The surface covered by the binder is a face of β-strands, bordered by a helical stretch and a loop, on a quercetin 2,3-dioxygenase C-terminal cupin domain-containing protein from Actinomycetes. The binder is a nanobody of 118 residues with three variable loops, CDR1 to CDR3, and positions are numbered sequentially along each chain. All structures and binding outcomes here are computed predictions, not laboratory measurements.

Target sequence: MPDEAGITPGYEQLEIDHELLAGGLVPVASGMPDYADHSAIRIKNKYAAMHVARLQPGQAPITLPDAPFLHVFVARGEASMEGVGILAEGDAVRLSGGGGQQMTTGAGAEIIVWEMHATIAG

Starting nanobody: EVQLVESGGGLVQPGGSLRLSCAASDYTFIRLITGWYRQAPGKGREFVAAITHFGGTDYADSVKGRFTISRDNSKNTVYLQMNSLRAEDTAVYYCAALILSGGVREYWGQGTQVTVSS

Folding the sequences together gives this model.
Amino acid sequence: MPDEAGITPGYEQLEIDHELLAGGLVPVASGMPDYADHSAIRIKNKYAAMHVARLQPGQAPITLPDAPFLHVFVARGEASMEGVGILAEGDAVRLSGGGGQQMTTGAGAEIIVWEMHATIAG
Amino acid sequence: EVQLVESGGGLVQPGGSLRLSCAASDYTFIRLITGWYRQAPGKGREFVAAITHFGGTDYADSVKGRFTISRDNSKNTVYLQMNSLRAEDTAVYYCAALILSGGVREYWGQGTQVTVSS
Repeated sequence: MPDEAGITPGYEQLEIDHELLAGGLVPVASGMPDYADHSAIRIKNKYAAMHVARLQPGQAPITLPDAPFLHVFVARGEASMEGVGILAEGDAVRLSGGGGQQMTTGAGAEIIVWEMHATIAG
Repeated sequence: EVQLVESGGGLVQPGGSLRLSCAASDYTFIRLITGWYRQAPGKGREFVAAITHFGGTDYADSVKGRFTISRDNSKNTVYLQMNSLRAEDTAVYYCAALILSGGVREYWGQGTQVTVSS
């Protein structure tokens, strides 16, 4: 019972907001064992994790997770992805065959990255 | 401030159907994950179903094949279609979402009652 256990949404939100200021990928939801000790929200899918990054102008590139399937969405701003080019706000890219691509921004961006180690039914 | 509003609950006979809706009060943000959870009297809150912003879904084993989660981006609404309802599905159903706005935050609705009874 999360709300009776004294855990408030604000605690996890505050830690996530702080980590986003660092400009790297922050796992925010997962069912994967690899993220079990992280403060990310647990979901039932044991093969997926969702990350958010708030890319700052001038920061070093970030590297996408190493996974067979990636879904990258630009929620705000504009970003450049190695091997793909410029992604504007609202653009999405599905990648298969592994990760590791670098992403940069000129003026700032907010991106959502799903890593998936199995096919999502849907 | 974001508010999630559930609707569509009610009283239904066993074998019947209901469709729950979860609408957000503000269309300017992105629901990264939206899920349904339920709590029966005297029991803990349990996961029912979830959907991602790109359409990936997940279900609790107890509802798989009977419930379908879906979304309509034009209405900023997530639905839970509940078919072949059983007495054990009686619960308060909560919508919850992980929402990207000024940061990443978790929001919960107030709940809607579903009662399956003859």

The starting design cannot be placed on the target with confidence. Each variant is made from the best design so far and compared with it.

## L100W and S101R

With L100W and S101R in CDR3, the nanobody is predicted to bind about as well as before. W100 lies against target L20, V52 and E110 and forms a hydrogen bond with E110, while R101 finds no stable partner. These contacts bring no overall gain, so the starting design stays.

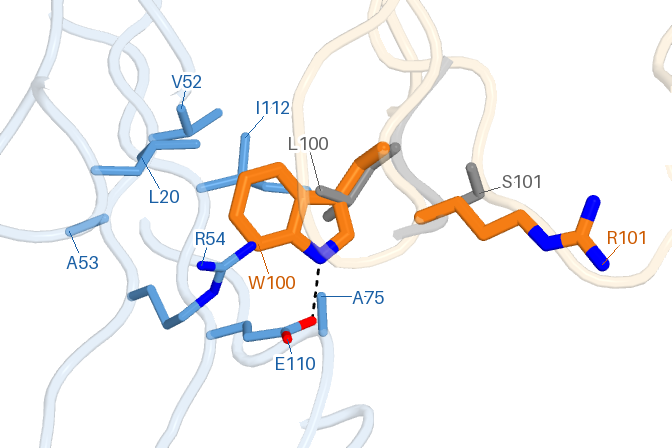
L100W and S101R near target L20, V52 and E110, with old side chains in gray, new ones in orange and target residues in blue. Only one of the repeated predictions is pictured each time, with dashes for its possible hydrogen bonds; the text goes by what most predictions agree on, which may be fewer bonds.

## G102Q and V104H

The CDR3 substitutions G102Q and V104H give a variant predicted to bind worse. Both add bulk and polarity, but neither this variant nor its parent has a reliable pose, so contacts cannot explain the decline.

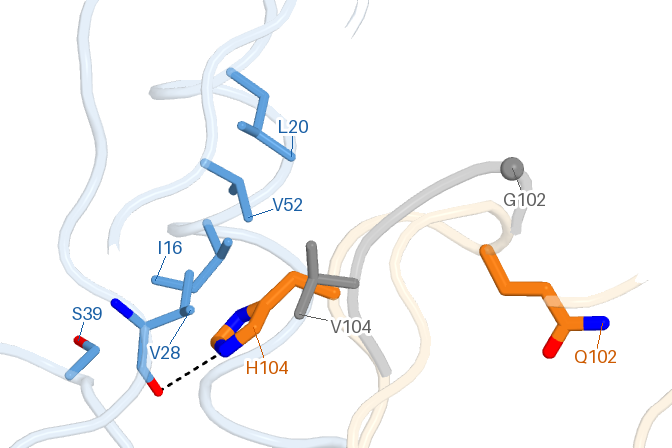
V104H and G102Q with target I16, L20, V28 and V52.

## T52N and L100T

Combining T52N in CDR2 with L100T in CDR3 also makes predicted binding worse. Each reduces nonpolar surface, which may matter, although the placement remains too uncertain to say. The starting design is retained.

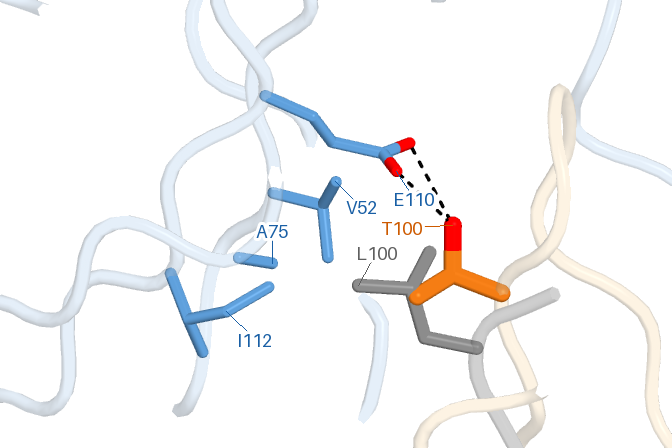
L100T with target V52, A75, E110 and I112.

## I33Y and D58E

A variant carrying I33Y in CDR1 and D58E in CDR2 is predicted to bind better. A defined pose emerges, with Y33 against target I43 and W114, and E58 against K44 and N45 in the target loop. The aromatic ring offers a broad face to nonpolar neighbours, and the acidic side chain plausibly suits the nearby lysine. Both substitutions are carried forward, their shares of the gain unresolved.

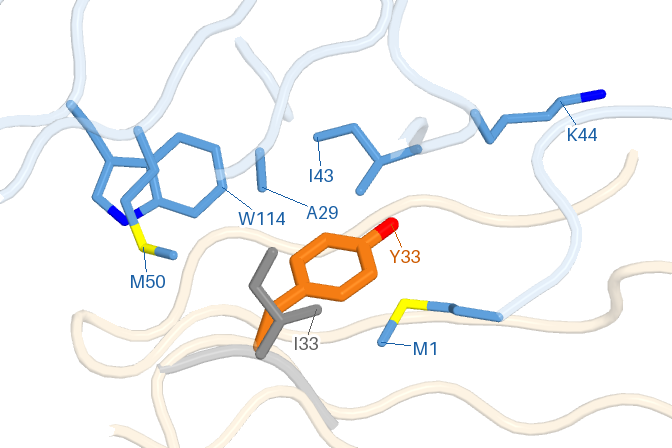
I33Y with target I43, K44, M50 and W114.

## Y33I and G55D

Reversing the CDR1 change with Y33I, alongside G55D in CDR2, is predicted to make the nanobody bind worse. I33 still touches target W114 but exchanges I43 for M50, and binder position 55 makes no lasting contact as either residue. Tyrosine may be the better fit beside target I43, though replacing a flexible glycine could also strain CDR2.

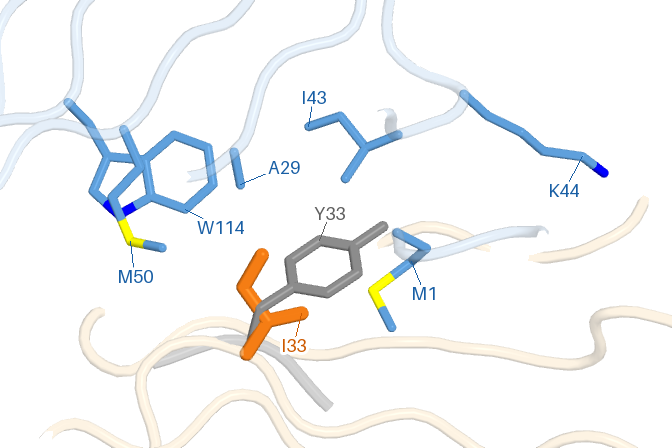
Y33I with target I43, M50 and W114.

## L98Y and V104M

When CDR3 receives L98Y and V104M, predicted binding is much worse. Binder L98 previously rested on target I41, and V104 on target V28; the variant has no dependable pose. Larger replacements may not fit where these compact, branched side chains sit.

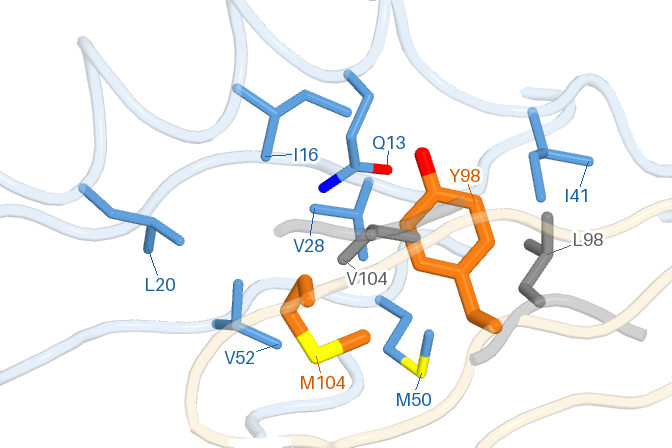
L98Y and V104M with target V28, I41 and M50.

## Y33F, T57G and L98Q

Together, Y33F in CDR1, T57G in CDR2 and L98Q in CDR3 are predicted to bind far worse. The pose becomes uncertain. Binder T57 only grazed target I120 and A121, whereas Y33 lay against target I43 and W114 and L98 against I41. A polar amide beside I41 is a plausible liability, but the lost tyrosine hydroxyl or a looser CDR2 could contribute.

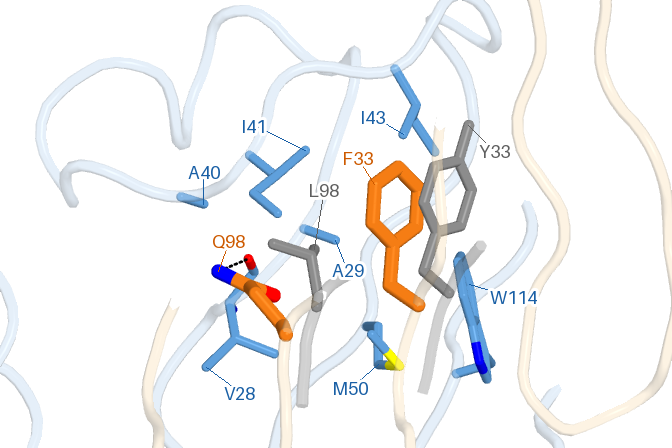
L98Q and Y33F with target I41, I43 and W114.

## G56Y and Y59E

Introducing G56Y and Y59E into CDR2 yields a design predicted to bind much better. Where G56 merely brushed target I120, Y56 packs against target W114 and M116. Binder position 59 has no persistent contact before or after.

The nanobody also shifts: its I30 reaches target I112, and its T52 and H53 reach target M50, while its Y33 leaves W114 and its F54 leaves M116. The new ring probably helps by covering nonpolar surface that glycine could not, though its effect is not isolated. Both substitutions enter the best design so far.

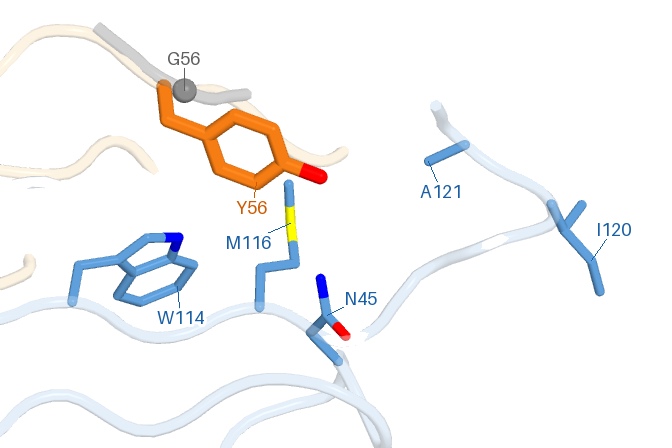
G56Y with target W114, M116 and I120.

## E58Q and L98M

The pairing of E58Q in CDR2 and L98M in CDR3 is predicted to bind much worse. Q58 stays against target N45 but loses the hydrogen bond made by E58, along with the negative charge. M98 keeps target I41 and trades V28 for A29. The pose slips back, surrendering the recent contacts of binder I30, T52 and H53 and restoring those of Y33 and F54. Either conservative substitution might be enough to unsettle the arrangement.

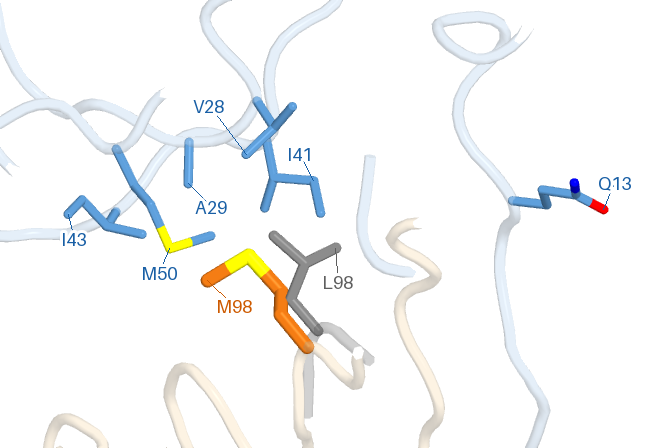
L98M with target V28, A29 and I41.

## H53F, E58D and G103L

With H53F and E58D in CDR2 and G103L in CDR3, the design is predicted to bind better. F53 releases target M50 but keeps F73 and I112, nonpolar partners that should suit a phenyl ring. D58, the starting residue restored, lies against target K44 and hydrogen-bonds to the backbone of N45. L103 packs against D17 and L21 in the target helix, where glycine only skimmed D17 and R54.

As the pose adjusts, binder F54 gains target M50 and V72, and binder L32 moves from M50 to V52. Binder I30 loses target A75, and L100 loses E110. All three substitutions are kept, with none credited alone.

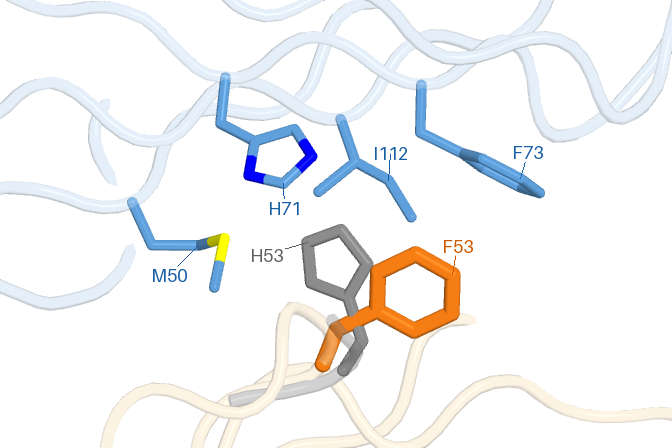
H53F with target M50, H71, F73 and I112.

## Y56R and R105Q

Predicted binding becomes far worse with Y56R in CDR2 and R105Q in CDR3. R56 retains target W114 but loses M116 and the tyrosine's hydrogen bond to H71, and it brings positive charge close to target R94. Q105 gives up the arginine's packing on target Q13 and its salt bridge with D17, scarcely reaching I7 instead.

Around target K44, binder E59 gains a backbone hydrogen bond and D61 a salt bridge, while F47 loses contact. The likely problem is electrostatic: a repulsion appears at one site as an attraction disappears at another.

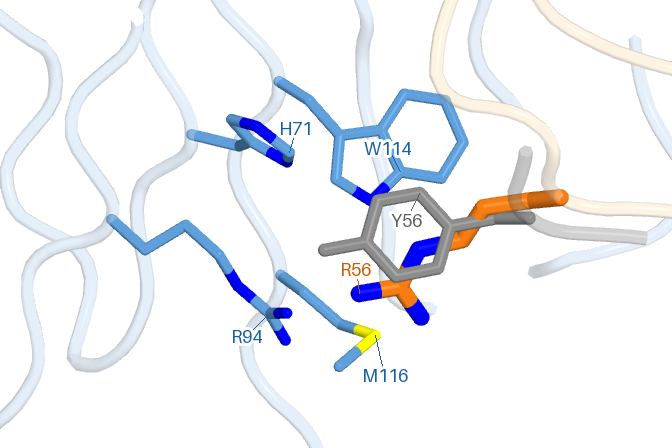
Y56R with target H71, R94, W114 and M116.

## E59Y and E106L

E59Y in CDR2 and E106L in CDR3 leave predicted binding essentially unchanged. Y59 just reaches target K44, and L106 packs on target I41, which E106 only grazed. The variant is not adopted. Tolerance of tyrosine at binder position 59 suggests that G56Y supplied most of the earlier gain.

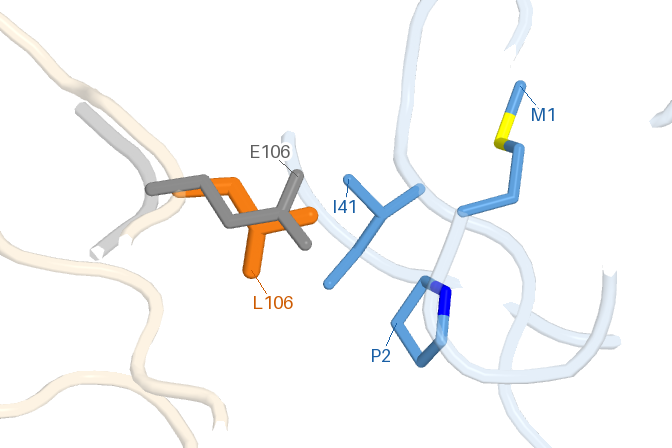
E106L with target M1, P2 and I41.

## L32F and G102Y

A nanobody with L32F in CDR1 and G102Y in CDR3 is predicted to bind much worse. F32 keeps target V52 and I112 and adds M50, while Y102 preserves the backbone hydrogen bond to target R54. However, the pose moves: although binder E106 gains target I41, binder F53 loses I112 and L100 loses V52. The added rings may displace neighbours that already fit well.

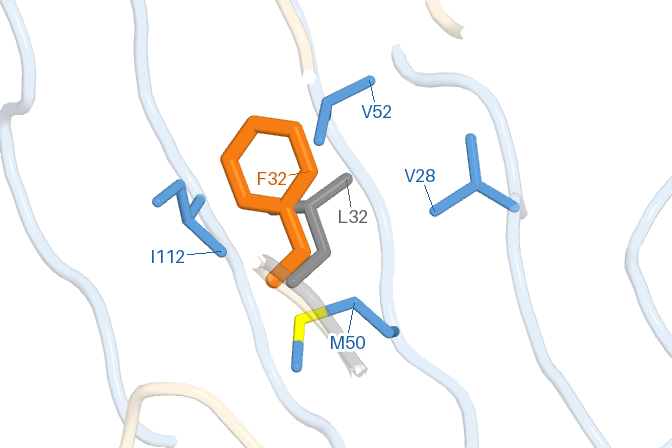
L32F with target V28, M50, V52 and I112.

## T52V and E106L

For T52V in CDR2 with E106L in CDR3, the binding prediction is about the same. Binder V52 matches threonine's shape and its contacts with target M50 and W114, suggesting that the hydroxyl is dispensable. L106 again meets target I41, while binder L100 gains target E110 and V104 gains I16. The extra packing brings no clear advantage, and neither substitution is kept.

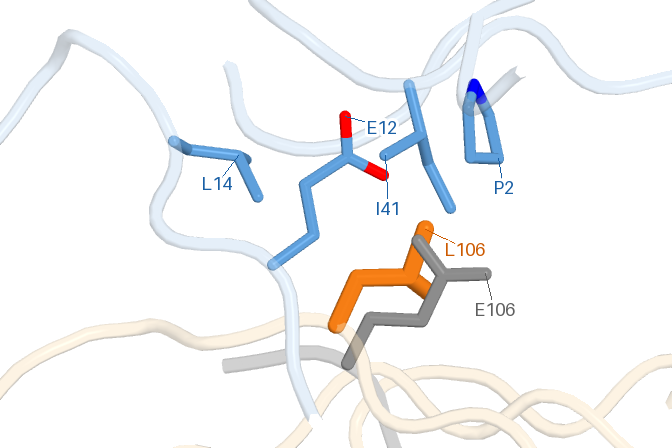
E106L with target P2, L14 and I41.

## Y33K and D58A

The variant with Y33K in CDR1 and D58A in CDR2 is predicted to bind far worse. It no longer has a reliable pose. Lysine puts a charge where tyrosine covered target I43, and alanine removes the carboxylate beside target K44 and N45. Both changes plausibly weaken the hold on this target loop.

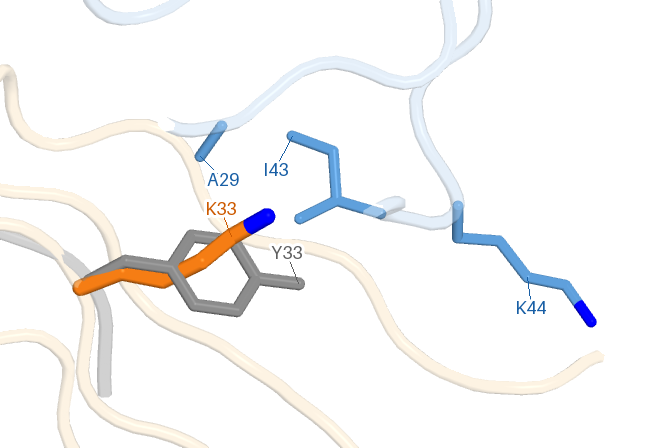
Y33K near target A29, I43 and K44, with the variant laid onto the earlier design's pose.

## F54I and L100I

Substituting F54I in CDR2 and L100I in CDR3 makes predicted binding much worse. Here too the placement becomes uncertain. Binder F54 had nestled among target M50, H71, V72, F73, I112 and W114, and L100 against target V52 and I112. Isoleucine is also hydrophobic, but it is smaller than phenylalanine and branches closer to the backbone than leucine, so shape probably matters at one or both sites.

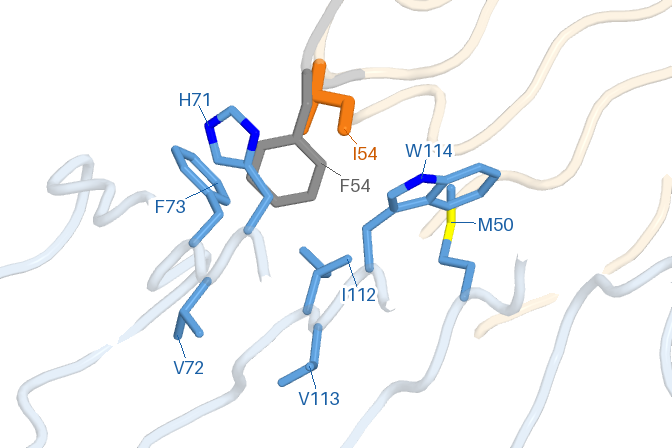
F54I with target M50, H71, F73, I112 and W114.

## The resulting design

The best design overall is the variant that introduced H53F, E58D and G103L. It differs from the start by I33Y, H53F, G56Y, Y59E and G103L, has a confidently modelled interface and is predicted to bind far better.

Final nanobody: EVQLVESGGGLVQPGGSLRLSCAASDYTFIRLYTGWYRQAPGKGREFVAAITFFGYTDEADSVKGRFTISRDNSKNTVYLQMNSLRAEDTAVYYCAALILSGLVREYWGQGTQVTVSS

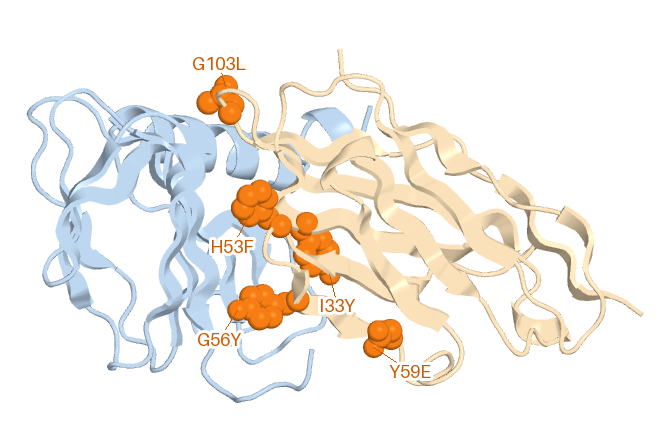
The final complex, with the target in pale blue, the binder in pale orange and side chains that differ from the start as orange spheres.

## What the target wants from a binder

The predictions favor an aromatic CDR2 on the target's nonpolar strands: binder F54 at the centre, F53 against target F73 and I112, and Y56 over target W114 and M116 with a hydrogen bond to H71. Around these, they favor aliphatic side chains at binder positions 30, 32, 98, 100 and 104, covering target I112, V52, I41 and V28, with leucine at 103 against the helix.

At the edges, the favored designs have binder Y33 on target I43, an acidic residue at binder position 58 beside target K44 and N45, and binder R105 paired with target D17. The CDR3 backbone adds hydrogen bonds to target R54 and Q13. Binder positions 52, 59 and 106 tolerate the later substitutions tried there without predicted benefit.

Because substitutions were made in groups, the cautions are inferences. The predictions argue against positive charge near target R94, loss of the charges at binder positions 58 and 105, added bulk at 32, 102 and 104, and reshaping F54, L98 or L100 once the interface has formed. They favor side chains that cover open target surface while leaving their neighbours' fit intact.